Student: Which surface does this 76-residue minibinder cover on its target, a DUF3870 domain-containing protein from Bacillaceae?

Target: MFHEETVFIIGDAQVSQNNPISKVFSQFFLGVVVDTSNSRIVDAECSATIDLTVRFVRSIFVGRLIEDEEIITSIQKRYFGSSQKALIVAFRDAQRKYKQQFAALST

Starting binder: SLFEKVLSFLEQQPQIEELYYAVDRDGSALFFFETKDGDEYEVYLEGTIVTFVDKNGVETEMNFDEFRDLIRRLLN

Folding the sequences together gives this model.
């Protein structure tokens, strides 16, 4: 159960029709639960069909700040597969959405 | 829409090998692309503003016409 200070953000990565990977998948999603009191990721799940992949991705994110750029480095060094860049883009989208929500609240 | 203009323009660039994007209902968007030489770039759209992030992470704000000219010079 997630406490009331958490938010759920879905980042996505849509694949251009000109990208060769579009023959394998057209979208990739990353859901992140962020504790707004400290901006740390509490949980994460990507749209992979293999549970091992979902669990591994969670381990990269949990405990880190949503703005932590070392997450990108960890994906590049440790996640090998055709969806690596899609995962990075989905994460960037989640970061953008998080920033937009808090920038709007501060004004 | 600015999103449709940017997406169509980027899809026409022969040097762009991988292109990913995310777009919201209000037209704000993120593009990520990789060129054939392996360089990676990001583009953010908000309102009428295009923010280009070069391969070194340097951000520059511009309009669509300036963005188009920049990409043509960068990739050609």
């Amino acid at each position: 159960m997630f406490h009331e200070e958490t938010v759920f953000i879905i980042g996505d990565a849509q694949v251009s029709q000109n990208n060769p990977i579009s023959k394998v998948f057209s979208q990739f999603f990353l859901g992140v639960v962020v504790d707004t009191s400290n901006s740390r990721i509490v949980d994460a799940e990507c749209s992979a069909t293999i549970d091992l992949t979902v669990r591994f991705v969670r381990s990269i994110f949990v405990g880190r700040l949503i703005e932590d750029e070392e997450i990108i480095t960890s994906i590049q060094k440790r996640y090998f597969g055709s969806s690596q860049k899609a995962l990075i883009v989905a994460f960037r989208d989640a970061q953008r959405k998080y920033k937009q929500q808090f920038a709007a609240l501060s004004t | 829409s600015l999103f449709e203009k940017v997406l169509s323009f980027l899809e026409q660039q022969p040097q762009i090998e991988e292109l990913y994007y995310a777009v919201d209902r209000d037209g704000s968007a993120l593009f990520f692309f990789e060129t054939k030489d392996g360089d990676e770039y990001e583009v953010y759209l908000e309102g009428t503003i295009v923010t280009f992030v070069d391969k070194n992470g340097v951000e520059t704000e511009m309009n669509f016409d300036e963005f188009r000219d920049l990409i043509r010079r960068l990739l050609n």

Tutor: It covers a strand, the following loop and a neighbouring helix. The binder's first strand pairs with the backbone of target Gln14 and Ser16, while its sheet lies against target Lys85, Val89, Arg92, Asp93 and Arg96. All structures and binding effects here are computed, not measured.

Student: Binder Phe32 rests against target Lys85 and Val89. Would F32W help or hurt the interaction?

Tutor: Neither, really, as predicted. The larger ring touches the same two residues, and the baseline stays.

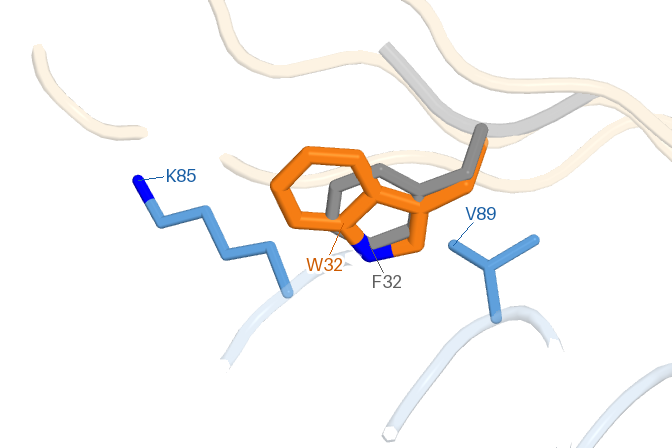
F32W beside target Lys85 and Val89, with the old side chain gray, the new one orange and target residues blue. Only one of the repeated predictions is pictured each time, with dashes for its possible hydrogen bonds; the description keeps to bonds found in a majority of the models.

Student: Binder Glu18 and Glu40 both form salt bridges with target Lys85. Is binding worse or better with E18L+E40L?

Tutor: Predicted to be far worse, with no reliable placement. Losing two acids around that lysine may be responsible, though their effects aren't separated.

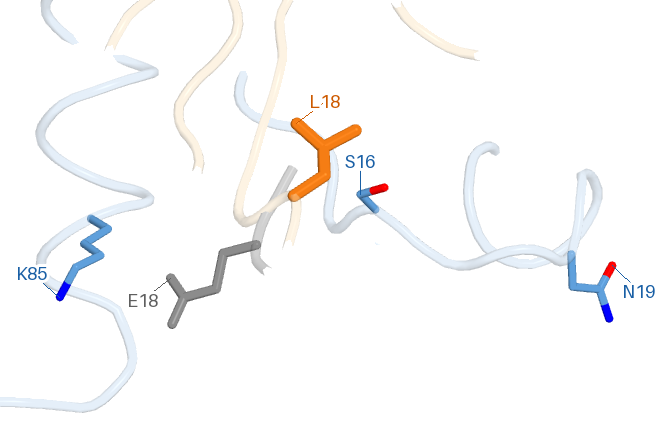
E18L beside target Ser16, Asn19 and Lys85.

Student: Binder Glu11 hydrogen-bonds to target Ser16 and Asn18, and binder Tyr44 lies against target Arg96. Suppose E11S+Y44M were present. Would this become a poorer binder?

Tutor: Yes, a much poorer one in the prediction, with no trustworthy pose. Serine's shorter reach or the missing aromatic ring could be to blame.

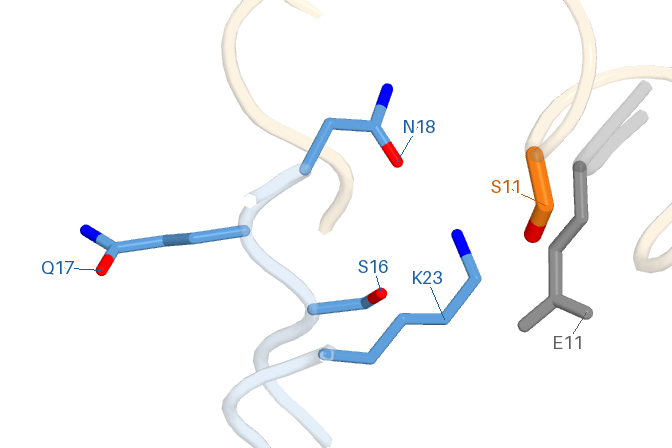
E11S beside target Ser16, Gln17 and Asn18.

Student: Does E18Q, changing just one partner of target Lys85, improve binding?

Tutor: No, it makes predicted binding worse. Glutamine loses the salt bridge and only grazes target Val15, Ser16 and Gln17. Its size is similar, so the charge probably matters.

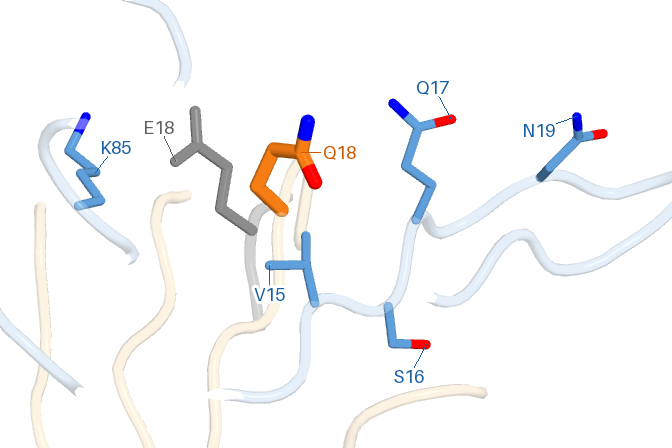
E18Q beside target Val15, Ser16, Gln17 and Lys85.

Student: Binder Thr48 sits in a loop without lasting target contact. Any binding penalty from T48D?

Tutor: None predicted, and no bonus either. Aspartate also finds no steady partner, although binder Tyr20 now touches target Ile21.

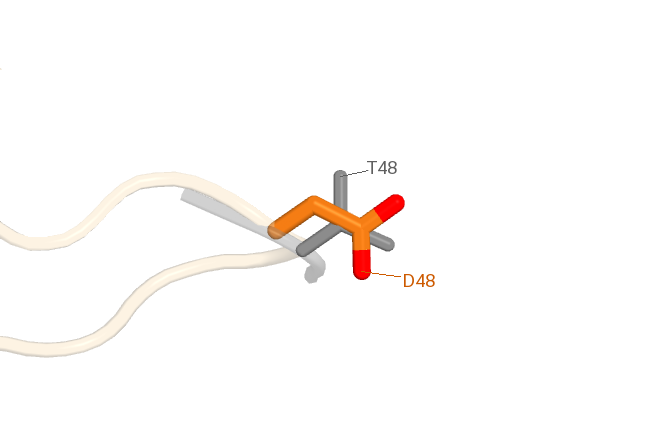
T48D, with no target residue near enough to draw.

Student: Neither Val6 in the binder's first helix nor Glu46 in its third strand holds a target contact. Would V6A+E46R help or hurt?

Tutor: Help, by the prediction, and this becomes the baseline. Binder Arg46 reaches target Gln100, while Ala6 stays off the interface. Binder Tyr20 gains target Ile21, and binder Ser28 loses its hydrogen bond to target Arg96. Arginine's reach may contribute, but neither mutation is isolated.

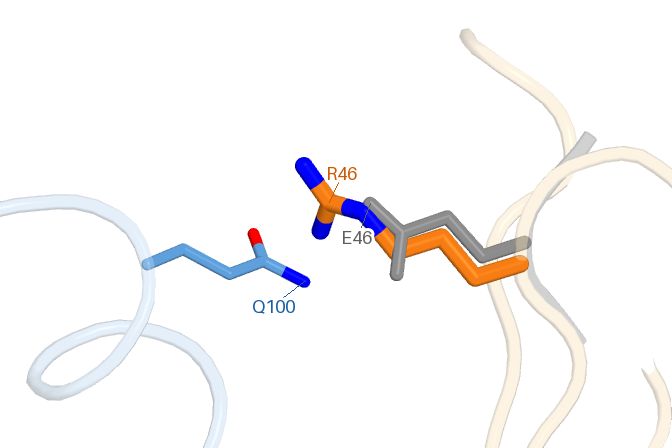
E46R beside target Gln100.

Student: Binder Leu19 lies against target Ser16, with backbone hydrogen bonds to it and Asn19; binder Tyr44 meets target Arg96. Is binding worse or better with L19S+Y44E?

Tutor: Far worse, as modelled, and the placement becomes uncertain. Removing two large packing groups may undermine the paired strand, the helix contact or both.

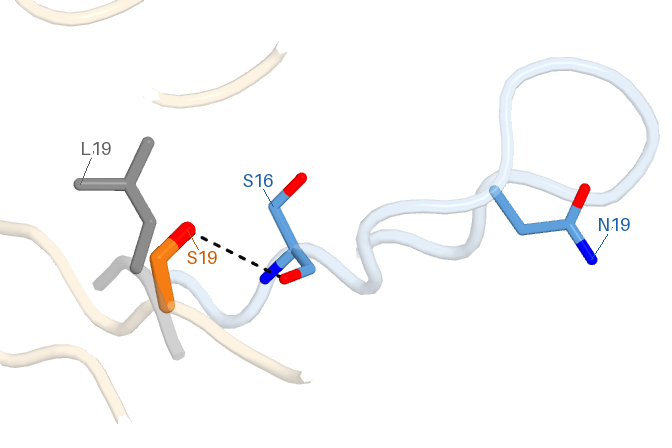
L19S beside target Ser16 and Asn19.

Student: Binder Asp24 bridges to target Arg96, near the like-charged target Asp93, and binder Glu42 bridges to target Arg92. Suppose D24M+E42D were present. Would the binder be poorer?

Tutor: Yes, it's predicted to be. Methionine still touches target Arg96 but has no charge, and the shorter aspartate apparently cannot reach target Arg92. Both bridges go, as does binder Glu40's to target Lys85.

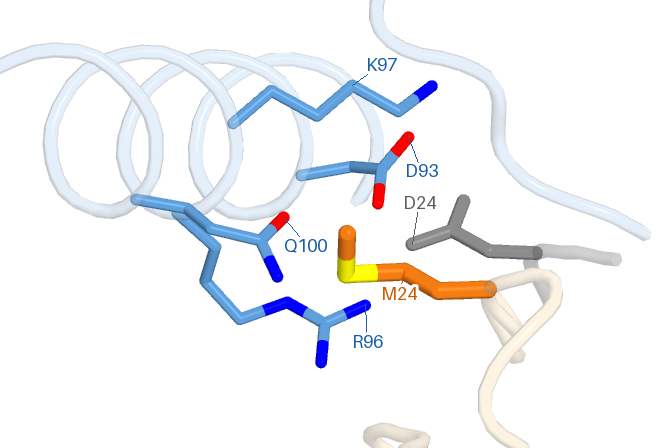
D24M beside target Asp93, Arg96 and Lys97.

Student: In this baseline, binder Phe32 touches only target Val89. Does F32W improve binding here?

Tutor: No, it's computed as roughly neutral. Tryptophan adds contact with target Lys85 while binder Glu40 loses its bridge there, perhaps an even trade.

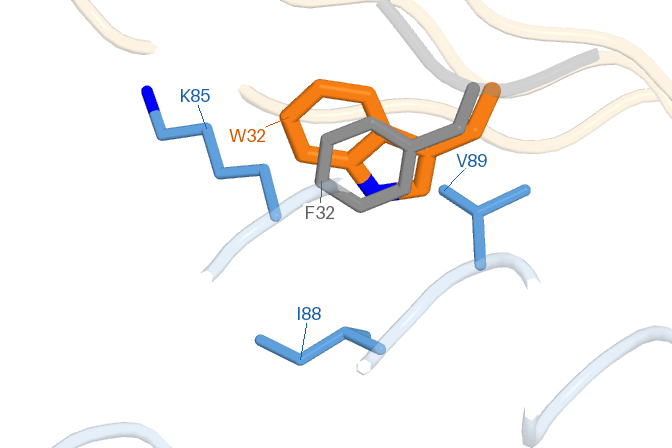
F32W beside target Lys85, Ile88 and Val89.

Student: Binder Glu11 still hydrogen-bonds to target Ser16 and Asn18. Any penalty from E11R?

Tutor: Yes, a large predicted penalty, leaving no dependable pose. A longer, positive side chain probably cannot replace glutamate as a hydrogen-bond acceptor at this loop.

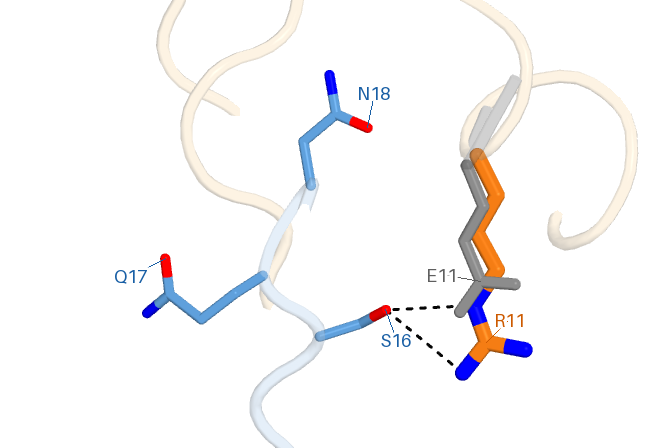
E11R beside target Ser16, Gln17 and Asn18.

Student: Would D24W, replacing the binder aspartate paired with target Arg96, help or hurt?

Tutor: Hurt greatly, in the prediction, and no convincing complex emerges. Like methionine, tryptophan cannot form the salt bridge, and its bulk may also fit poorly.

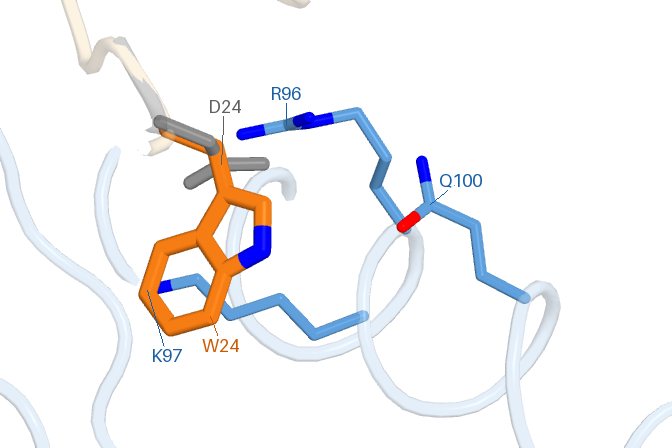
D24W laid onto the earlier design's pose, beside target Arg96, Lys97 and Gln100.

Student: Is binding worse or better with L19I, where the binder's leucine meets target Ser16 and Asn19?

Tutor: Predicted to be far worse, with the pose unresolved. Isoleucine is similarly hydrophobic but branches nearer the backbone, so leucine's shape seems important.

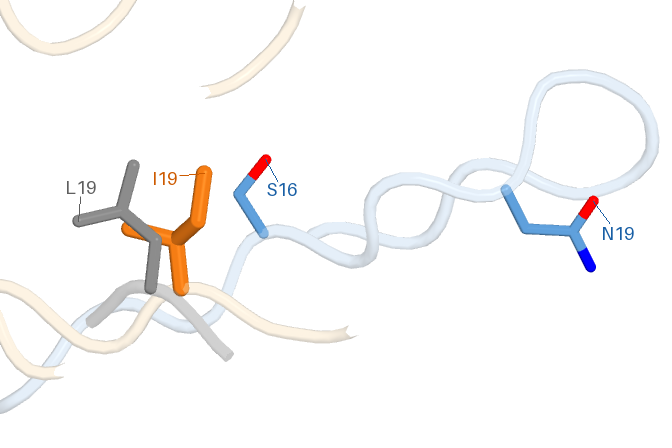
L19I beside target Ser16 and Asn19.

Student: Binder Glu40, on the third strand, bridges to target Lys85. Suppose E40I were present. Would this be a poorer binder?

Tutor: No, a better one by the prediction, and the new baseline. Isoleucine makes no steady target contact, but binder Phe32 gains target Ile88. Isoleucine may favor the strand conformation, while binder Glu18 and Glu34 still pair with the lysine.

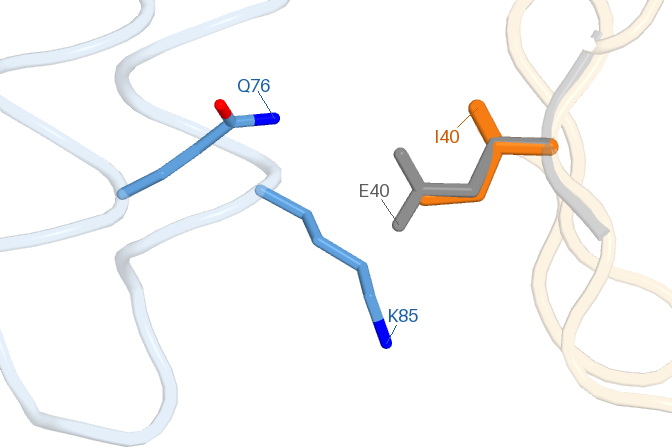
E40I beside target Gln76 and Lys85.

Student: Binder Glu42 forms a salt bridge with target Arg92. Does E42W improve binding?

Tutor: No, the computed effect is roughly neutral, so glutamate stays. Tryptophan covers target Ile88, Val89 and Arg92, perhaps making up for the lost bridge and binder Phe32's lost contact with target Ile88.

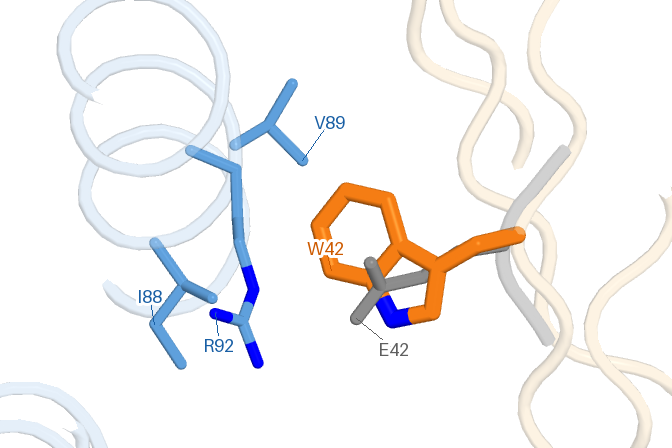
E42W beside target Ile88, Val89 and Arg92.

Student: Binder Ala29, on the second strand, just brushes target Arg96. Any penalty from A29Y?

Tutor: Yes, a heavy one is predicted. Tyrosine makes hardly any contact either. Binder Ser28 gains hydrogen bonds to target Arg96, and binder Leu30 loses target Asp93, but these shifts don't explain the drop.

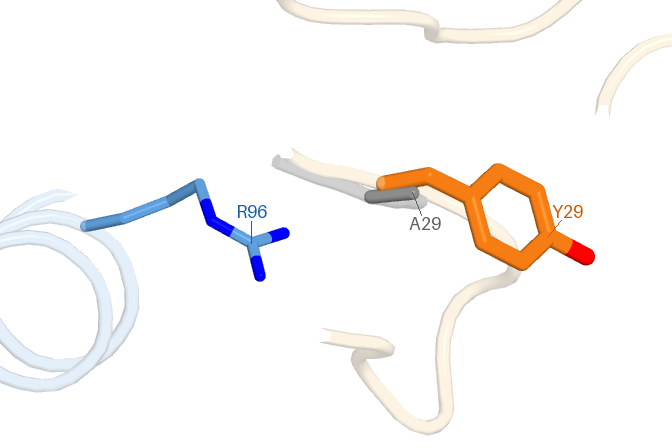
A29Y beside target Arg96.

Student: Binder Glu18 contacts target Lys85 and Asn19, and binder Leu19 pairs with target Ser16. Would E18H+L19H help or hurt?

Tutor: Hurt badly, as modelled, with no credible placement. The acid and leucine's shape both disappear, and the single mutations suggest each matters.

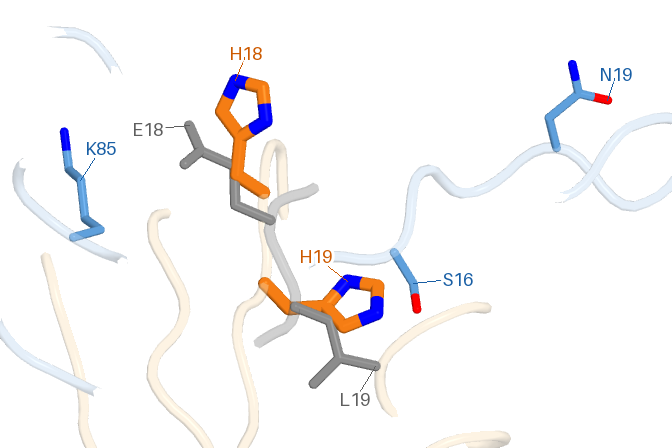
E18H+L19H beside target Ser16, Asn19 and Lys85.

Student: Binder Phe32 now touches target Lys85, Ile88 and Val89. Is binding worse or better with F32W?

Tutor: Better in this prediction, so it joins the baseline. Tryptophan touches only target Lys85 and Val89, so contacts don't explain the gain. Possibly the larger ring pays off once binder position 40 has no salt bridge to disturb.

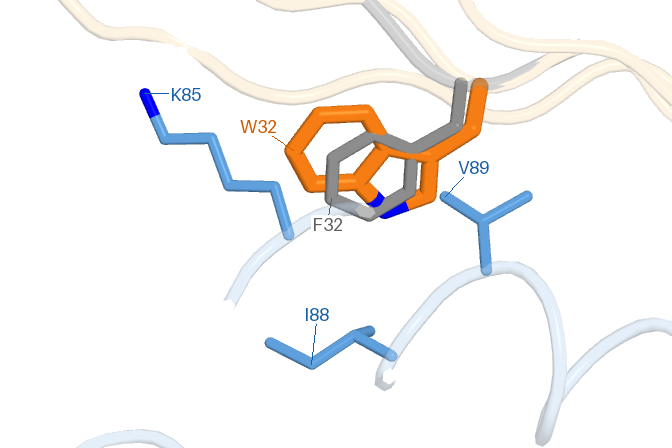
F32W beside target Lys85, Ile88 and Val89.

Student: Binder Glu42 still pairs with target Arg92. Suppose E42W were added to this baseline. Would the binder be poorer?

Tutor: Yes, predicted to be far poorer. The ring again covers target Ile88, Val89 and Arg92, but the bridge goes and binder Tyr20 loses target Ile21. Two tryptophans on adjacent strands may crowd each other.

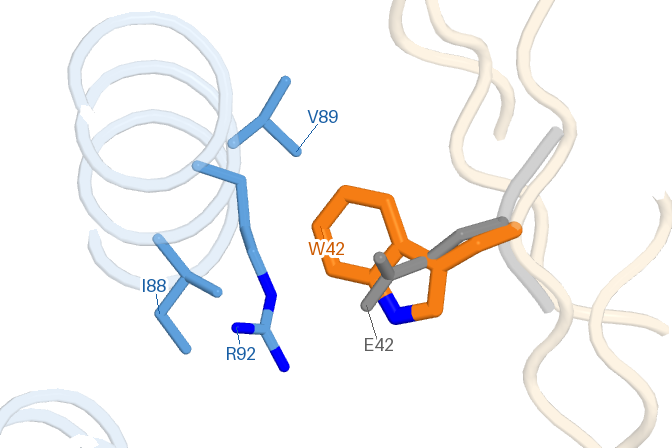
E42W beside target Ile88, Val89 and Arg92.

Student: Binder Ala22 sits against target Asp12 and Asp93, and binder Glu34 bridges to target Lys85. Does A22H+E34D improve binding?

Tutor: No, it makes predicted binding much worse. Both positions keep their partners, so contacts offer little explanation. Histidine may be too bulky, or aspartate may bridge less comfortably.

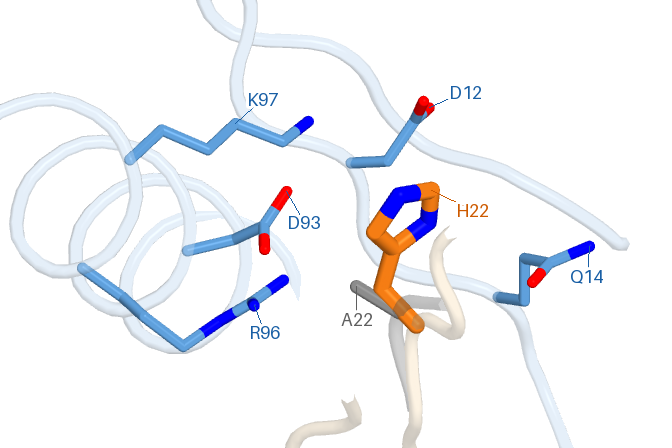
A22H beside target Asp12, Gln14, Asp93 and Arg96.

Student: Which design is best overall?

Tutor: The one carrying V6A+F32W+E40I+E46R, predicted to bind far better than the start, with a confidently modelled interface.

Final binder: SLFEKALSFLEQQPQIEELYYAVDRDGSALFWFETKDGDIYEVYLRGTIVTFVDKNGVETEMNFDEFRDLIRRLLN

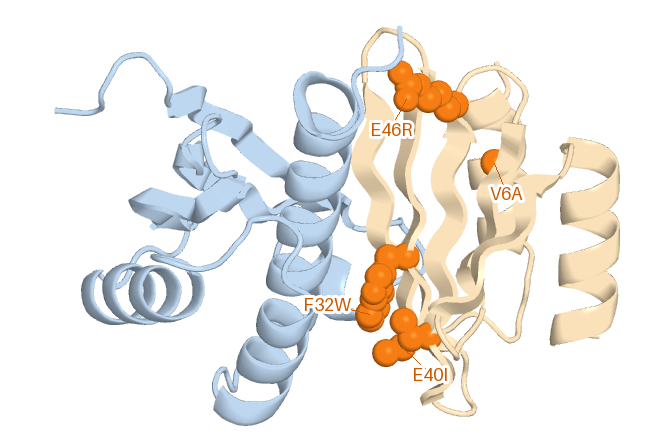
The final complex, with the target pale blue, the binder pale orange and side chains that differ from the start as orange spheres.

Student: What does this target want from a binder?

Tutor: The predictions favor a strand whose Leu19 and Tyr21 pair with target Ser16 and Gln14, with leucine's particular shape retained. Binder Tyr20, Leu30, Trp32 and Tyr44 supply packing against the helix. Around them, binder acids meet target bases: Glu18 and Glu34 with Lys85, Glu42 with Arg92, and Asp24 with Arg96.

Not every salt bridge is needed: binder position 40 does better as isoleucine, and Trp32 shows a benefit only alongside it. Binder Arg46 and Ala6 are favored as a pair.

On the binder, the predictions argue against neutralizing Glu18, putting arginine at 11, adding bulk at 24, 29 or possibly 22, and combining tryptophans at 32 and 42.